Interviewer: The target is a nuclear transport factor 2 family protein from the Bacteroidota/Chlorobiota group.

Target sequence: MTLLERAQHLQDLASSGETIFEAIDTYYADDVEVVEATGETFHGRETQAGRVQEWIESVEAIHGGGLTAIAAHETAEGTGVVFAETTTDVTFKGAPRTQFDEVAVQRWEGGKVVHERFYYPTAGMNDGA

Starting minibinder: MRSLEEARKEAREIFEELWRAMKDMSDEKKADIVFIVARSLAENGEPEIAKFLLEDYEEEVKR

Computed backbone of the complex, before any changes:
């Protein structure tokens, strides 16, 4: 299984709330580091799973979106860099509907994500001005 | 606040990771990805990293 095939499978599992935690259990390293667009950094697969659960709970409705691009540069089996571009059209509880694009850049080692950094807009997010 | 030297180094690392992974994509998609990343950095308190990232991109497209 190539790095790109692993990364695609992670994204397939992550596309549903029923399988997102399987994605984390399967492909995130126990000590993964995750950096949000704000620069805030989180450590550990368990922490990331909790943050994903909080995100799911914050959503009122998903209107559309999904993976729009994925690519990998593999330097050894299961090792290299992946990026994924997604678009999200969502209404969070207590906020107006919003749409945004984001990029996740992942470093993989031995078939697991060991570092992930997200890039998405944070300025001008309007919550009902 | 990070130094300009630290920002330059981080921007180069970010750019190199992206470029290696997206080498087979269209020029248009490469630009879209770089600009999403740069905009995010600029909006999130890292305008120097965003600027250096765009400079690295511009240098690569001139090749």
């Amino acid at each position: 299984m190539t790095l790109l095939e692993r990364a695609q499978h992670l994204q397939d599992l992550a596309s549903s709330g029923e399988t997102i935690f399987e994605a984390i259990d399967t492909y995130y390293a126990d000590d993964v580091e995750v950096v949000e667009a704000t620069g805030e950094t989180f450590h550990g697969r368990e922490t990331q799973a909790g943050r994903v659960q909080e995100w799911i709970e914050s959503v009122e409705a998903i209107h559309g979106g999904g993976l729009t691009a994925i690519a990998a540069h593999e330097t050894a089996e299961g090792t290299g860099v992946v990026f994924a571009e997604t678009t999200t059209d969502v209404t969070f509880k207590g906020a107006p509907r919003t749409q945004f694009d984001e990029v996740a850049v992942q470093r993989w080692e031995g078939g697991k994500v060991v570092h992930e950094r997200f890039y998405y807009p944070t300025a001008g997010m309007n919550d009902g001005a | 606040m990070r130094s300009l030297e630290e920002a330059r180094k981080e921007a180069r690392e970010i750019f190199e990771e992206l470029w290696r992974a997206m080498k087979d994509m269209s020029d248009e998609k490469k630009a879209d990805i770089v600009f999403i990343v740069a905009r995010s950095l600029a909006e999130n308190g890292e305008p120097e990293i965003a600027k250096f990232l765009l400079e690295d991109y511009e240098e690569e497209v001139k090749r």

Designer: Every structure and effect here comes from a computer model's assessment of the interface, and none is measured.

Interviewer: Is a binder with leucine in place of Ile14 and threonine in place of Asn44 predicted to outperform the starting design?

Designer: No, it underperforms. In the second helix, Asn44 hydrogen-bonds to the target's Ala37 backbone and to Thr122, and the shorter threonine keeps only the Ala37 bond. Position 14, in the first helix, grazes the target either way. The binder's Glu10 also loses its salt bridge to the target's Arg117. Either change could be responsible, and the starting design remains the template.

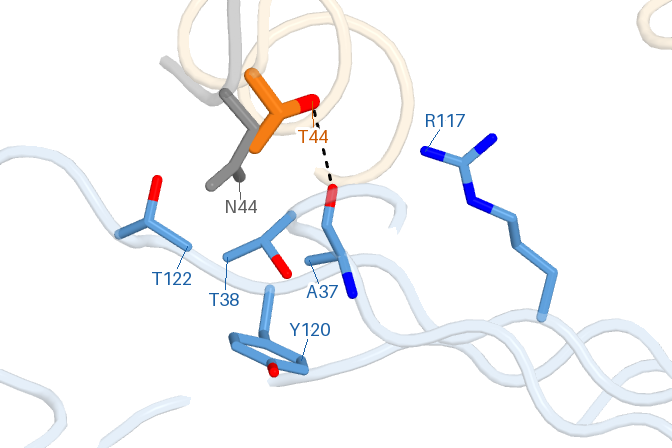
Threonine in place of Asn44 near the target's Ala37, Thr38 and Thr122, with the old side chain gray, the new one orange and target residues blue. In every panel, a dashed line is a polar contact in that particular model; the discussion ignores those that don't recur across predictions.

Interviewer: Would isoleucine in place of Asn44 be a gain or a loss for predicted binding?

Designer: A loss. Isoleucine still rests against the target's Ala37, Thr38 and Thr122, but both hydrogen bonds go, as does some packing by the binder's Ile33. This spot seems to suit asparagine's polar amide.

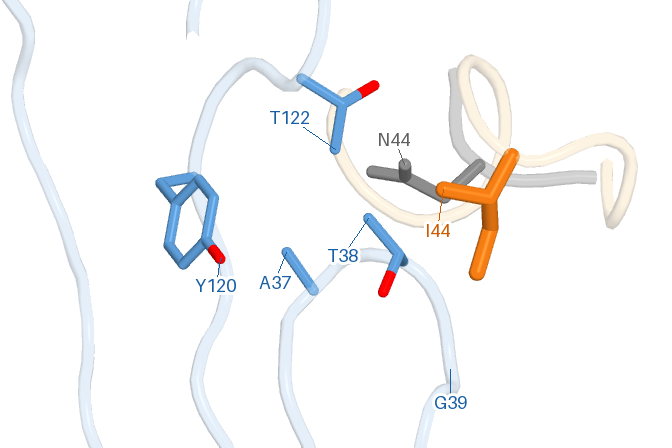
Isoleucine in place of Asn44, beside the target's Ala37, Thr38 and Thr122.

Interviewer: With tryptophan in place of Val37 and methionine in place of Glu43, is the binder expected to bind less well than the template?

Designer: Yes, far less well, and the model cannot place it reliably. In the template's second helix, Val37 fits against the target's Val103 and Tyr119, while Glu43 meets Pro121 and hydrogen-bonds to the Thr122 backbone. Tryptophan may be too bulky, but the two effects cannot be separated.

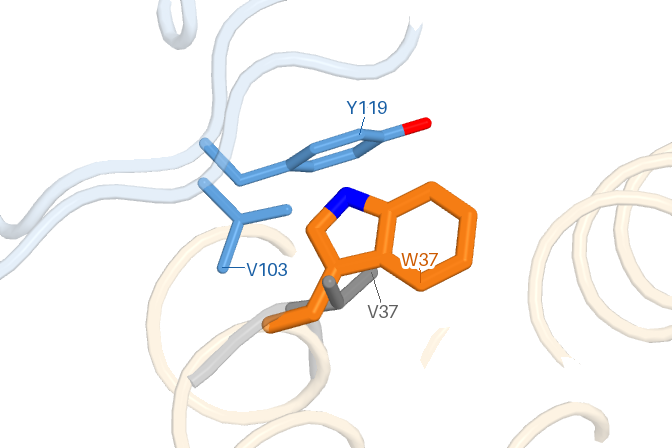
Tryptophan in place of Val37, overlaid on the template's pose by the target's Val103 and Tyr119.

Interviewer: With proline in place of Ala21, does the modelled binder still hold onto the target as well?

Designer: Yes, and even better. Late in the first helix, alanine touches the target's Ala72 and Phe83. Proline keeps those and adds Ala71, His73 and Val81, so its ring probably covers this largely nonpolar patch more fully. This variant becomes the template.

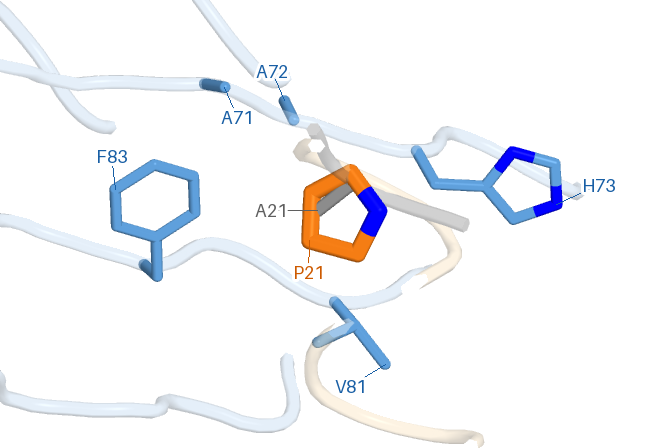
Proline in place of Ala21, with the target's Ala71, Ala72, His73, Val81 and Phe83.

Interviewer: Does the variant with histidine in place of Ile36 outperform the template in the prediction?

Designer: No, it falls far short, with no dependable pose. From the second helix, Ile36 lies across the target's Glu85, Asp101, Glu102 and Val103. A flat, polar ring may replace that packing poorly in this particular template.

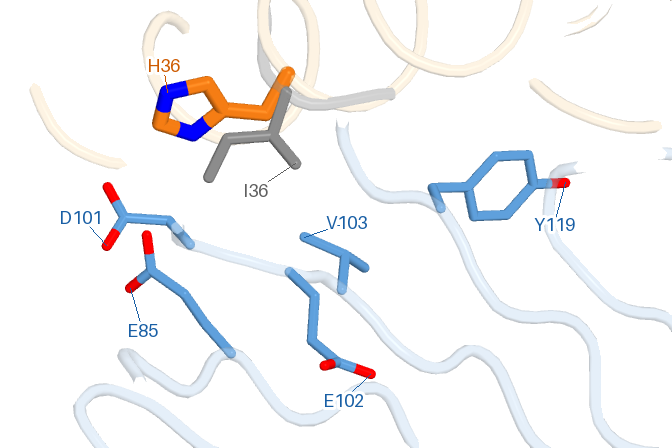
Histidine in place of Ile36, overlaid on the template's pose near the target's Glu85, Asp101, Glu102 and Val103.

Interviewer: Would aspartate in place of Glu43 be a computed gain or loss?

Designer: Neither one. Glutamate hydrogen-bonds to the target's backbone at Thr122 and Ala123, whereas the shorter aspartate only brushes Pro121 and Thr122. Those bonds apparently contribute little. The template keeps Glu43.

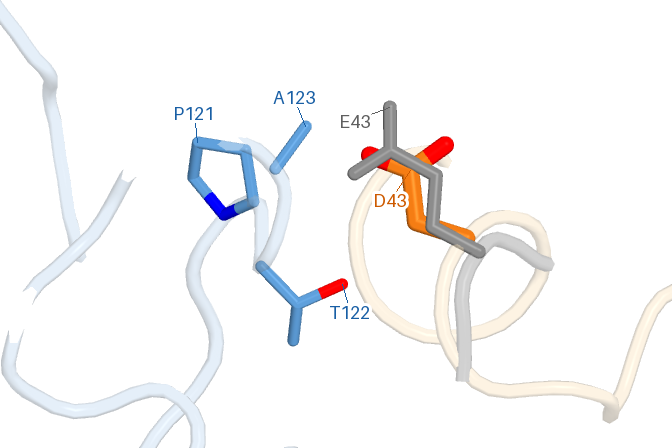
Aspartate in place of Glu43, near the target's Pro121, Thr122 and Ala123.

Interviewer: Do glycine in place of Met1 and phenylalanine in place of Glu46 make the predicted binding weaker?

Designer: No, it binds better in the model, and both changes enter the template. Neither Met1 nor its replacement makes lasting contact. In the loop after the second helix, Glu46 has no stable partner, but phenylalanine lies against the target's Thr38 and Gly39. The binder's Asn44 also trades its backbone partner from the target's Ala37 to Tyr120. The added ring contact is the likelier explanation, though it is not tested alone.

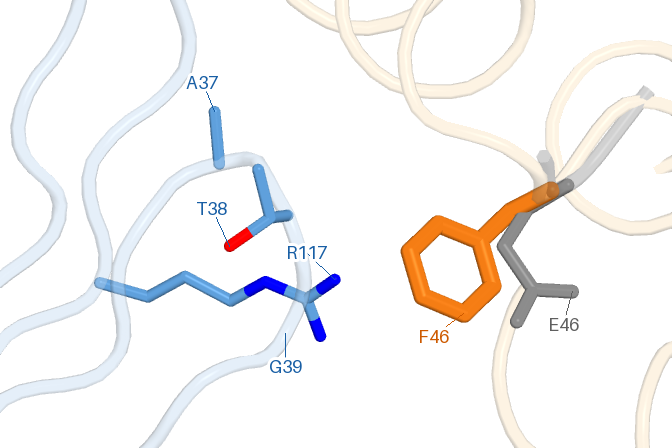
Phenylalanine in place of Glu46, with the target's Thr38 and Gly39.

Interviewer: With glutamine in place of Met25, is the binder still expected to hold on as well?

Designer: No, it holds on far less well, and its position becomes uncertain. Met25, in the loop between the first two helices, leans on the target's Phe83. Glutamine is similar in length, so its polarity is the probable difficulty beside that aromatic ring.

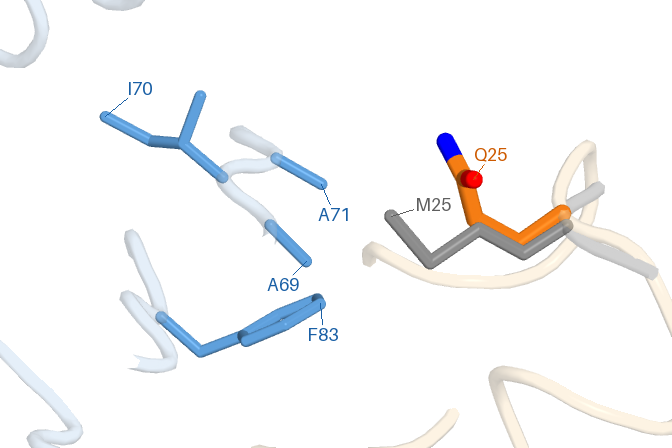
Glutamine in place of Met25, overlaid on the template's pose near the target's Ala71 and Phe83.

Interviewer: Is alanine in place of Pro21 predicted to outperform the template?

Designer: No, it underperforms badly, and no trustworthy pose emerges. Alanine presumably cannot match proline's coverage of the target's Ala71 to His73, Val81 and Phe83. Still, the starting design docks with alanine here, so the contacts don't explain the size of the drop.

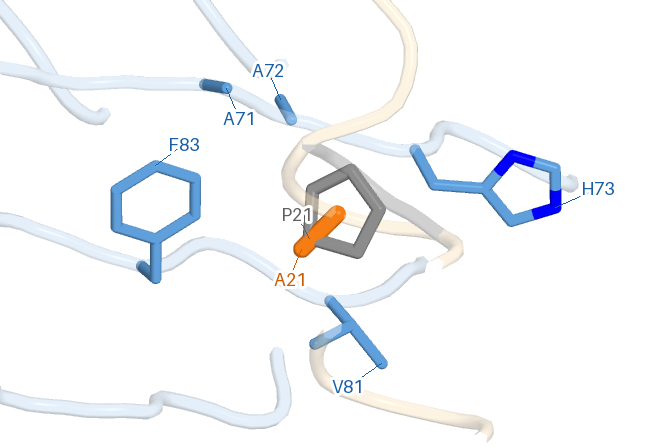
Alanine in place of Pro21, overlaid on the template's pose by the target's Ala72, His73 and Phe83.

Interviewer: Would methionine in place of Leu18, with proline in place of Ile36, be a modelled gain or loss?

Designer: A large loss, without a reliable placement. Leu18, in the first helix, meets the target's Phe83, and Ile36 covers Glu85 and Asp101 to Val103. Proline lacks the backbone hydrogen needed in mid-helix and may distort the second helix, but methionine could contribute too.

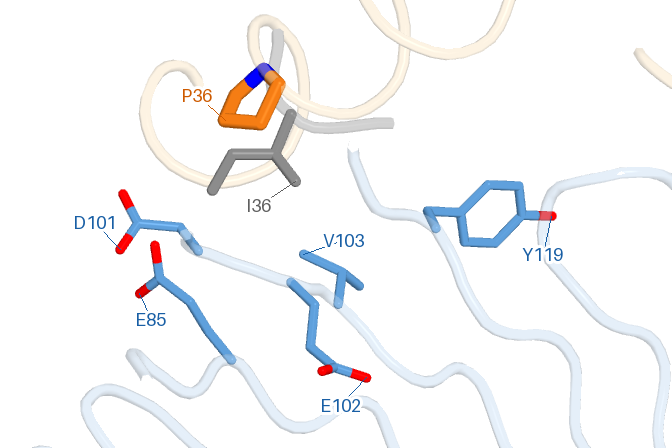
Proline in place of Ile36, overlaid on the template's pose near the target's Glu85, Glu102 and Val103.

Interviewer: Take proline in place of Arg20, leucine in place of Lys29 and arginine in place of Asp32. Is that variant expected to bind less well?

Designer: No, better, and it becomes the template. Proline keeps the contact Arg20 has with the target's His73. Early in the second helix, leucine gives up Lys29's salt bridge to the target's Glu85 and only skims Ala69. Arginine takes over that bridge and packs against Glu85, where the like-charged Asp32 has no lasting contact. The binder's Met25 also reaches the target's Ala71. The charge reversal plausibly helps, though the three changes share the result.

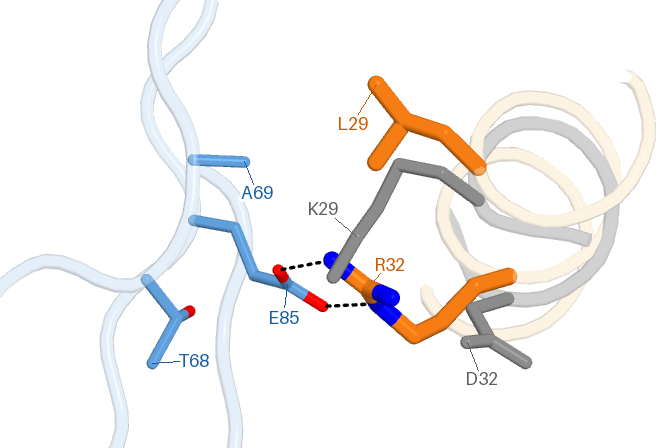
Leucine in place of Lys29 and arginine in place of Asp32, with the target's Ala69 and Glu85.

Interviewer: With aspartate in place of Glu43 in this template, does the modelled binder hold on as well?

Designer: Yes, just as well. Both side chains now only graze the target's loop around Pro121 and Thr122, so there seems little to lose. Glu43 stays.

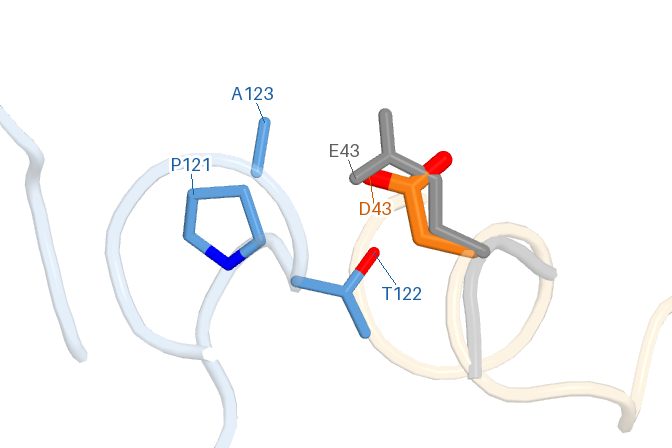
Aspartate in place of Glu43, beside the target's Pro121, Thr122 and Ala123.

Interviewer: Does methionine in place of Arg32 outperform the template in predicted binding?

Designer: No, it underperforms. Uncharged methionine cannot form the salt bridge and hardly reaches the target's Glu85. The binder's Met25 also leaves the target's Ala71. This suggests that the positive charge matters.

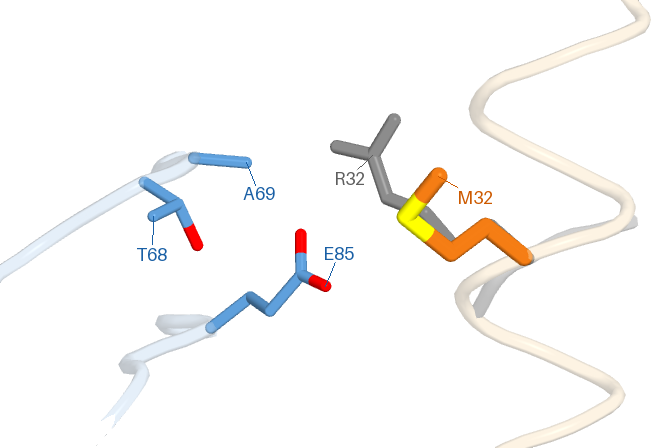
Methionine in place of Arg32, near the target's Glu85.

Interviewer: Would threonine in place of Pro21 and phenylalanine in place of Ile33 be a computed gain or loss?

Designer: A large loss. Threonine touches the same target residues as proline. In the second helix, phenylalanine keeps Ile33's contacts with the target's Phe83 and Val103 but drops Glu85, while the binder's Val37 comes away from Val103. The larger ring may disturb the fit, but these modest shifts don't fully explain the fall or single out either change.

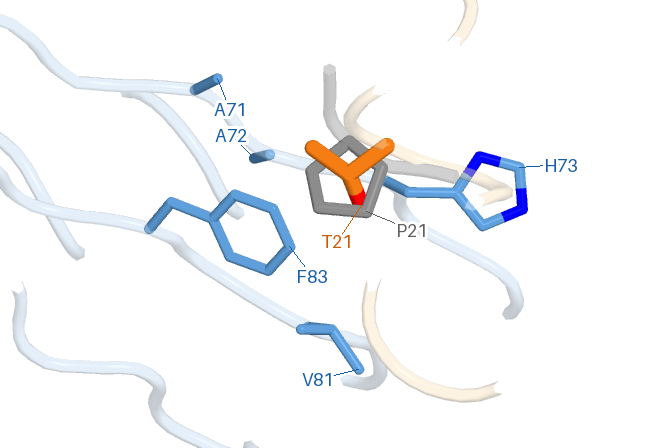
Threonine in place of Pro21, with the target's Ala71, Ala72, His73 and Phe83.

Interviewer: With glycine in place of Ala11, leucine in place of Met22 and histidine in place of Ile36, is predicted binding weaker?

Designer: No, it is about the same, and the template is unchanged. In the first helix, position 11 has no lasting contact, and leucine meets the target's Phe83 as Met22 does. Histidine leaves the target's Glu85, retains Glu102 and Val103, and gains Asp101 and Tyr119, hydrogen-bonding to the Tyr119 backbone. Given its earlier result, histidine's effect appears to depend on the rest of the binder.

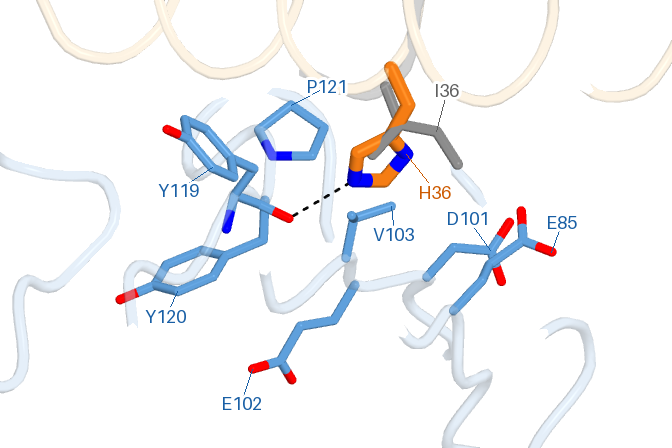
Histidine in place of Ile36, with the target's Asp101, Glu102, Val103 and Tyr119.

Interviewer: With glutamine in place of Pro21, histidine in place of Met25 and alanine in place of Glu43, does the binder still hold on as well in the model?

Designer: No, far less well. Glutamine keeps the target's His73 and Phe83 and picks up Val81, but loses Ala71 and Ala72. Histidine touches Ala71 as Met25 does, and position 43 remains marginal. Polar side chains at 21 and 25 probably suit this patch poorly, though their shares are unknown.

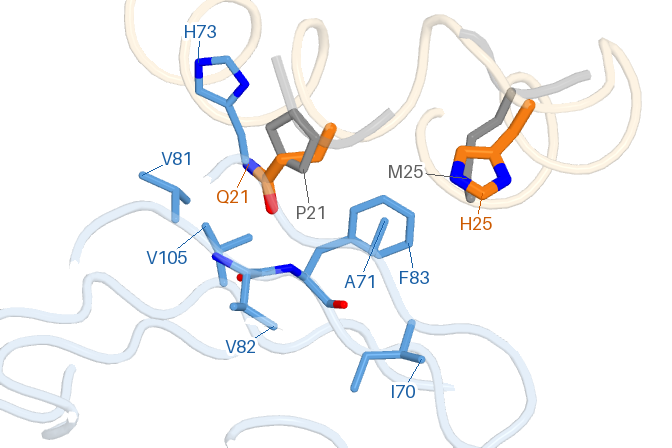
Glutamine in place of Pro21 and histidine in place of Met25, near the target's Ala71, His73, Val81 and Phe83.

Interviewer: Is tyrosine in place of Arg32 predicted to outperform the template?

Designer: No, it underperforms. Tyrosine lies against the target's Glu85 and hydrogen-bonds to Asp101, but the salt bridge is gone, and the binder's Met25 and Ile33 lose some packing. As with methionine, a neutral side chain seems an inadequate substitute.

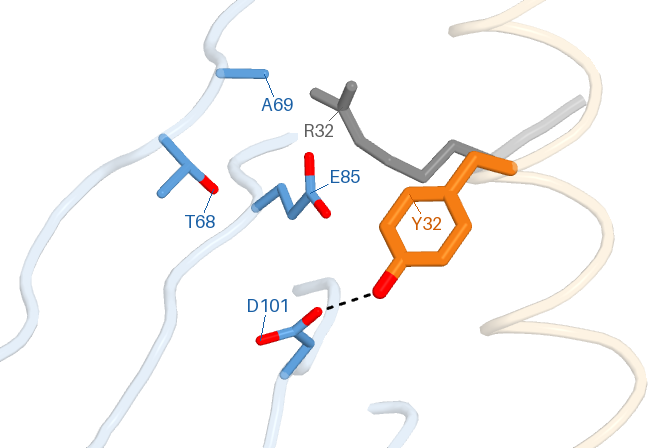
Tyrosine in place of Arg32, with the target's Glu85 and Asp101.

Interviewer: Which design is best overall?

Designer: The template carrying Gly1, Pro20, Pro21, Leu29, Arg32 and Phe46. It has a confidently modelled interface and is predicted to bind far better than the starting design.

Its sequence: GRSLEEARKEAREIFEELWPPMKDMSDELKARIVFIVARSLAENGFPEIAKFLLEDYEEEVKR

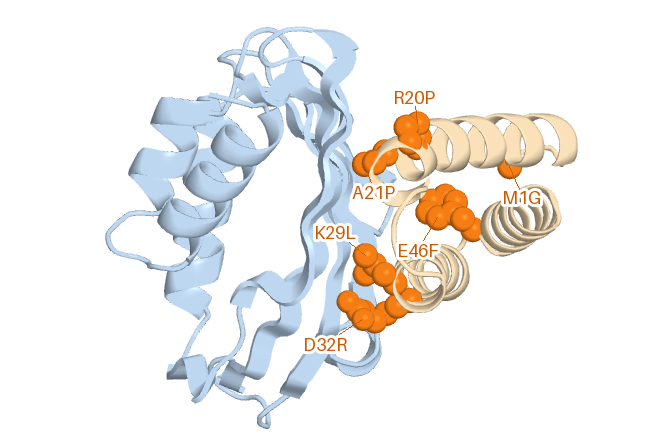
The whole final complex, with the target pale blue, the binder pale orange and side chains that differ from the start shown as orange spheres.

Interviewer: What does this target want from a binder?

Designer: The predictions favor nonpolar cover over the target's strands. Proline at binder position 21 and methionine at 25 suit the patch around the target's Ala71 and Phe83, alongside the binder's Leu18 and Met22. The binder's Ile33, Ile36, Val37 and Leu41 extend that cover across the target's Val103 and Tyr119.

They also favor arginine at 32 opposite the target's Glu85, and a hydrogen-bonding asparagine at 44. The binder's Ser40 bonds to the target's Tyr120 backbone, and its Glu10 pairs with Arg117, though neither is changed in any variant. Phenylalanine at 46 probably helps by covering the target's Thr38 and Gly39, while position 43 accepts either acidic residue.

The predictions argue against replacing Pro21, making 25 polar, removing the charge at 32 or putting isoleucine at 44. Large rings at 33 or 37 and proline at 36 are suspect, but appear only alongside other changes. Histidine at 36 is tolerated in one setting and very costly in another.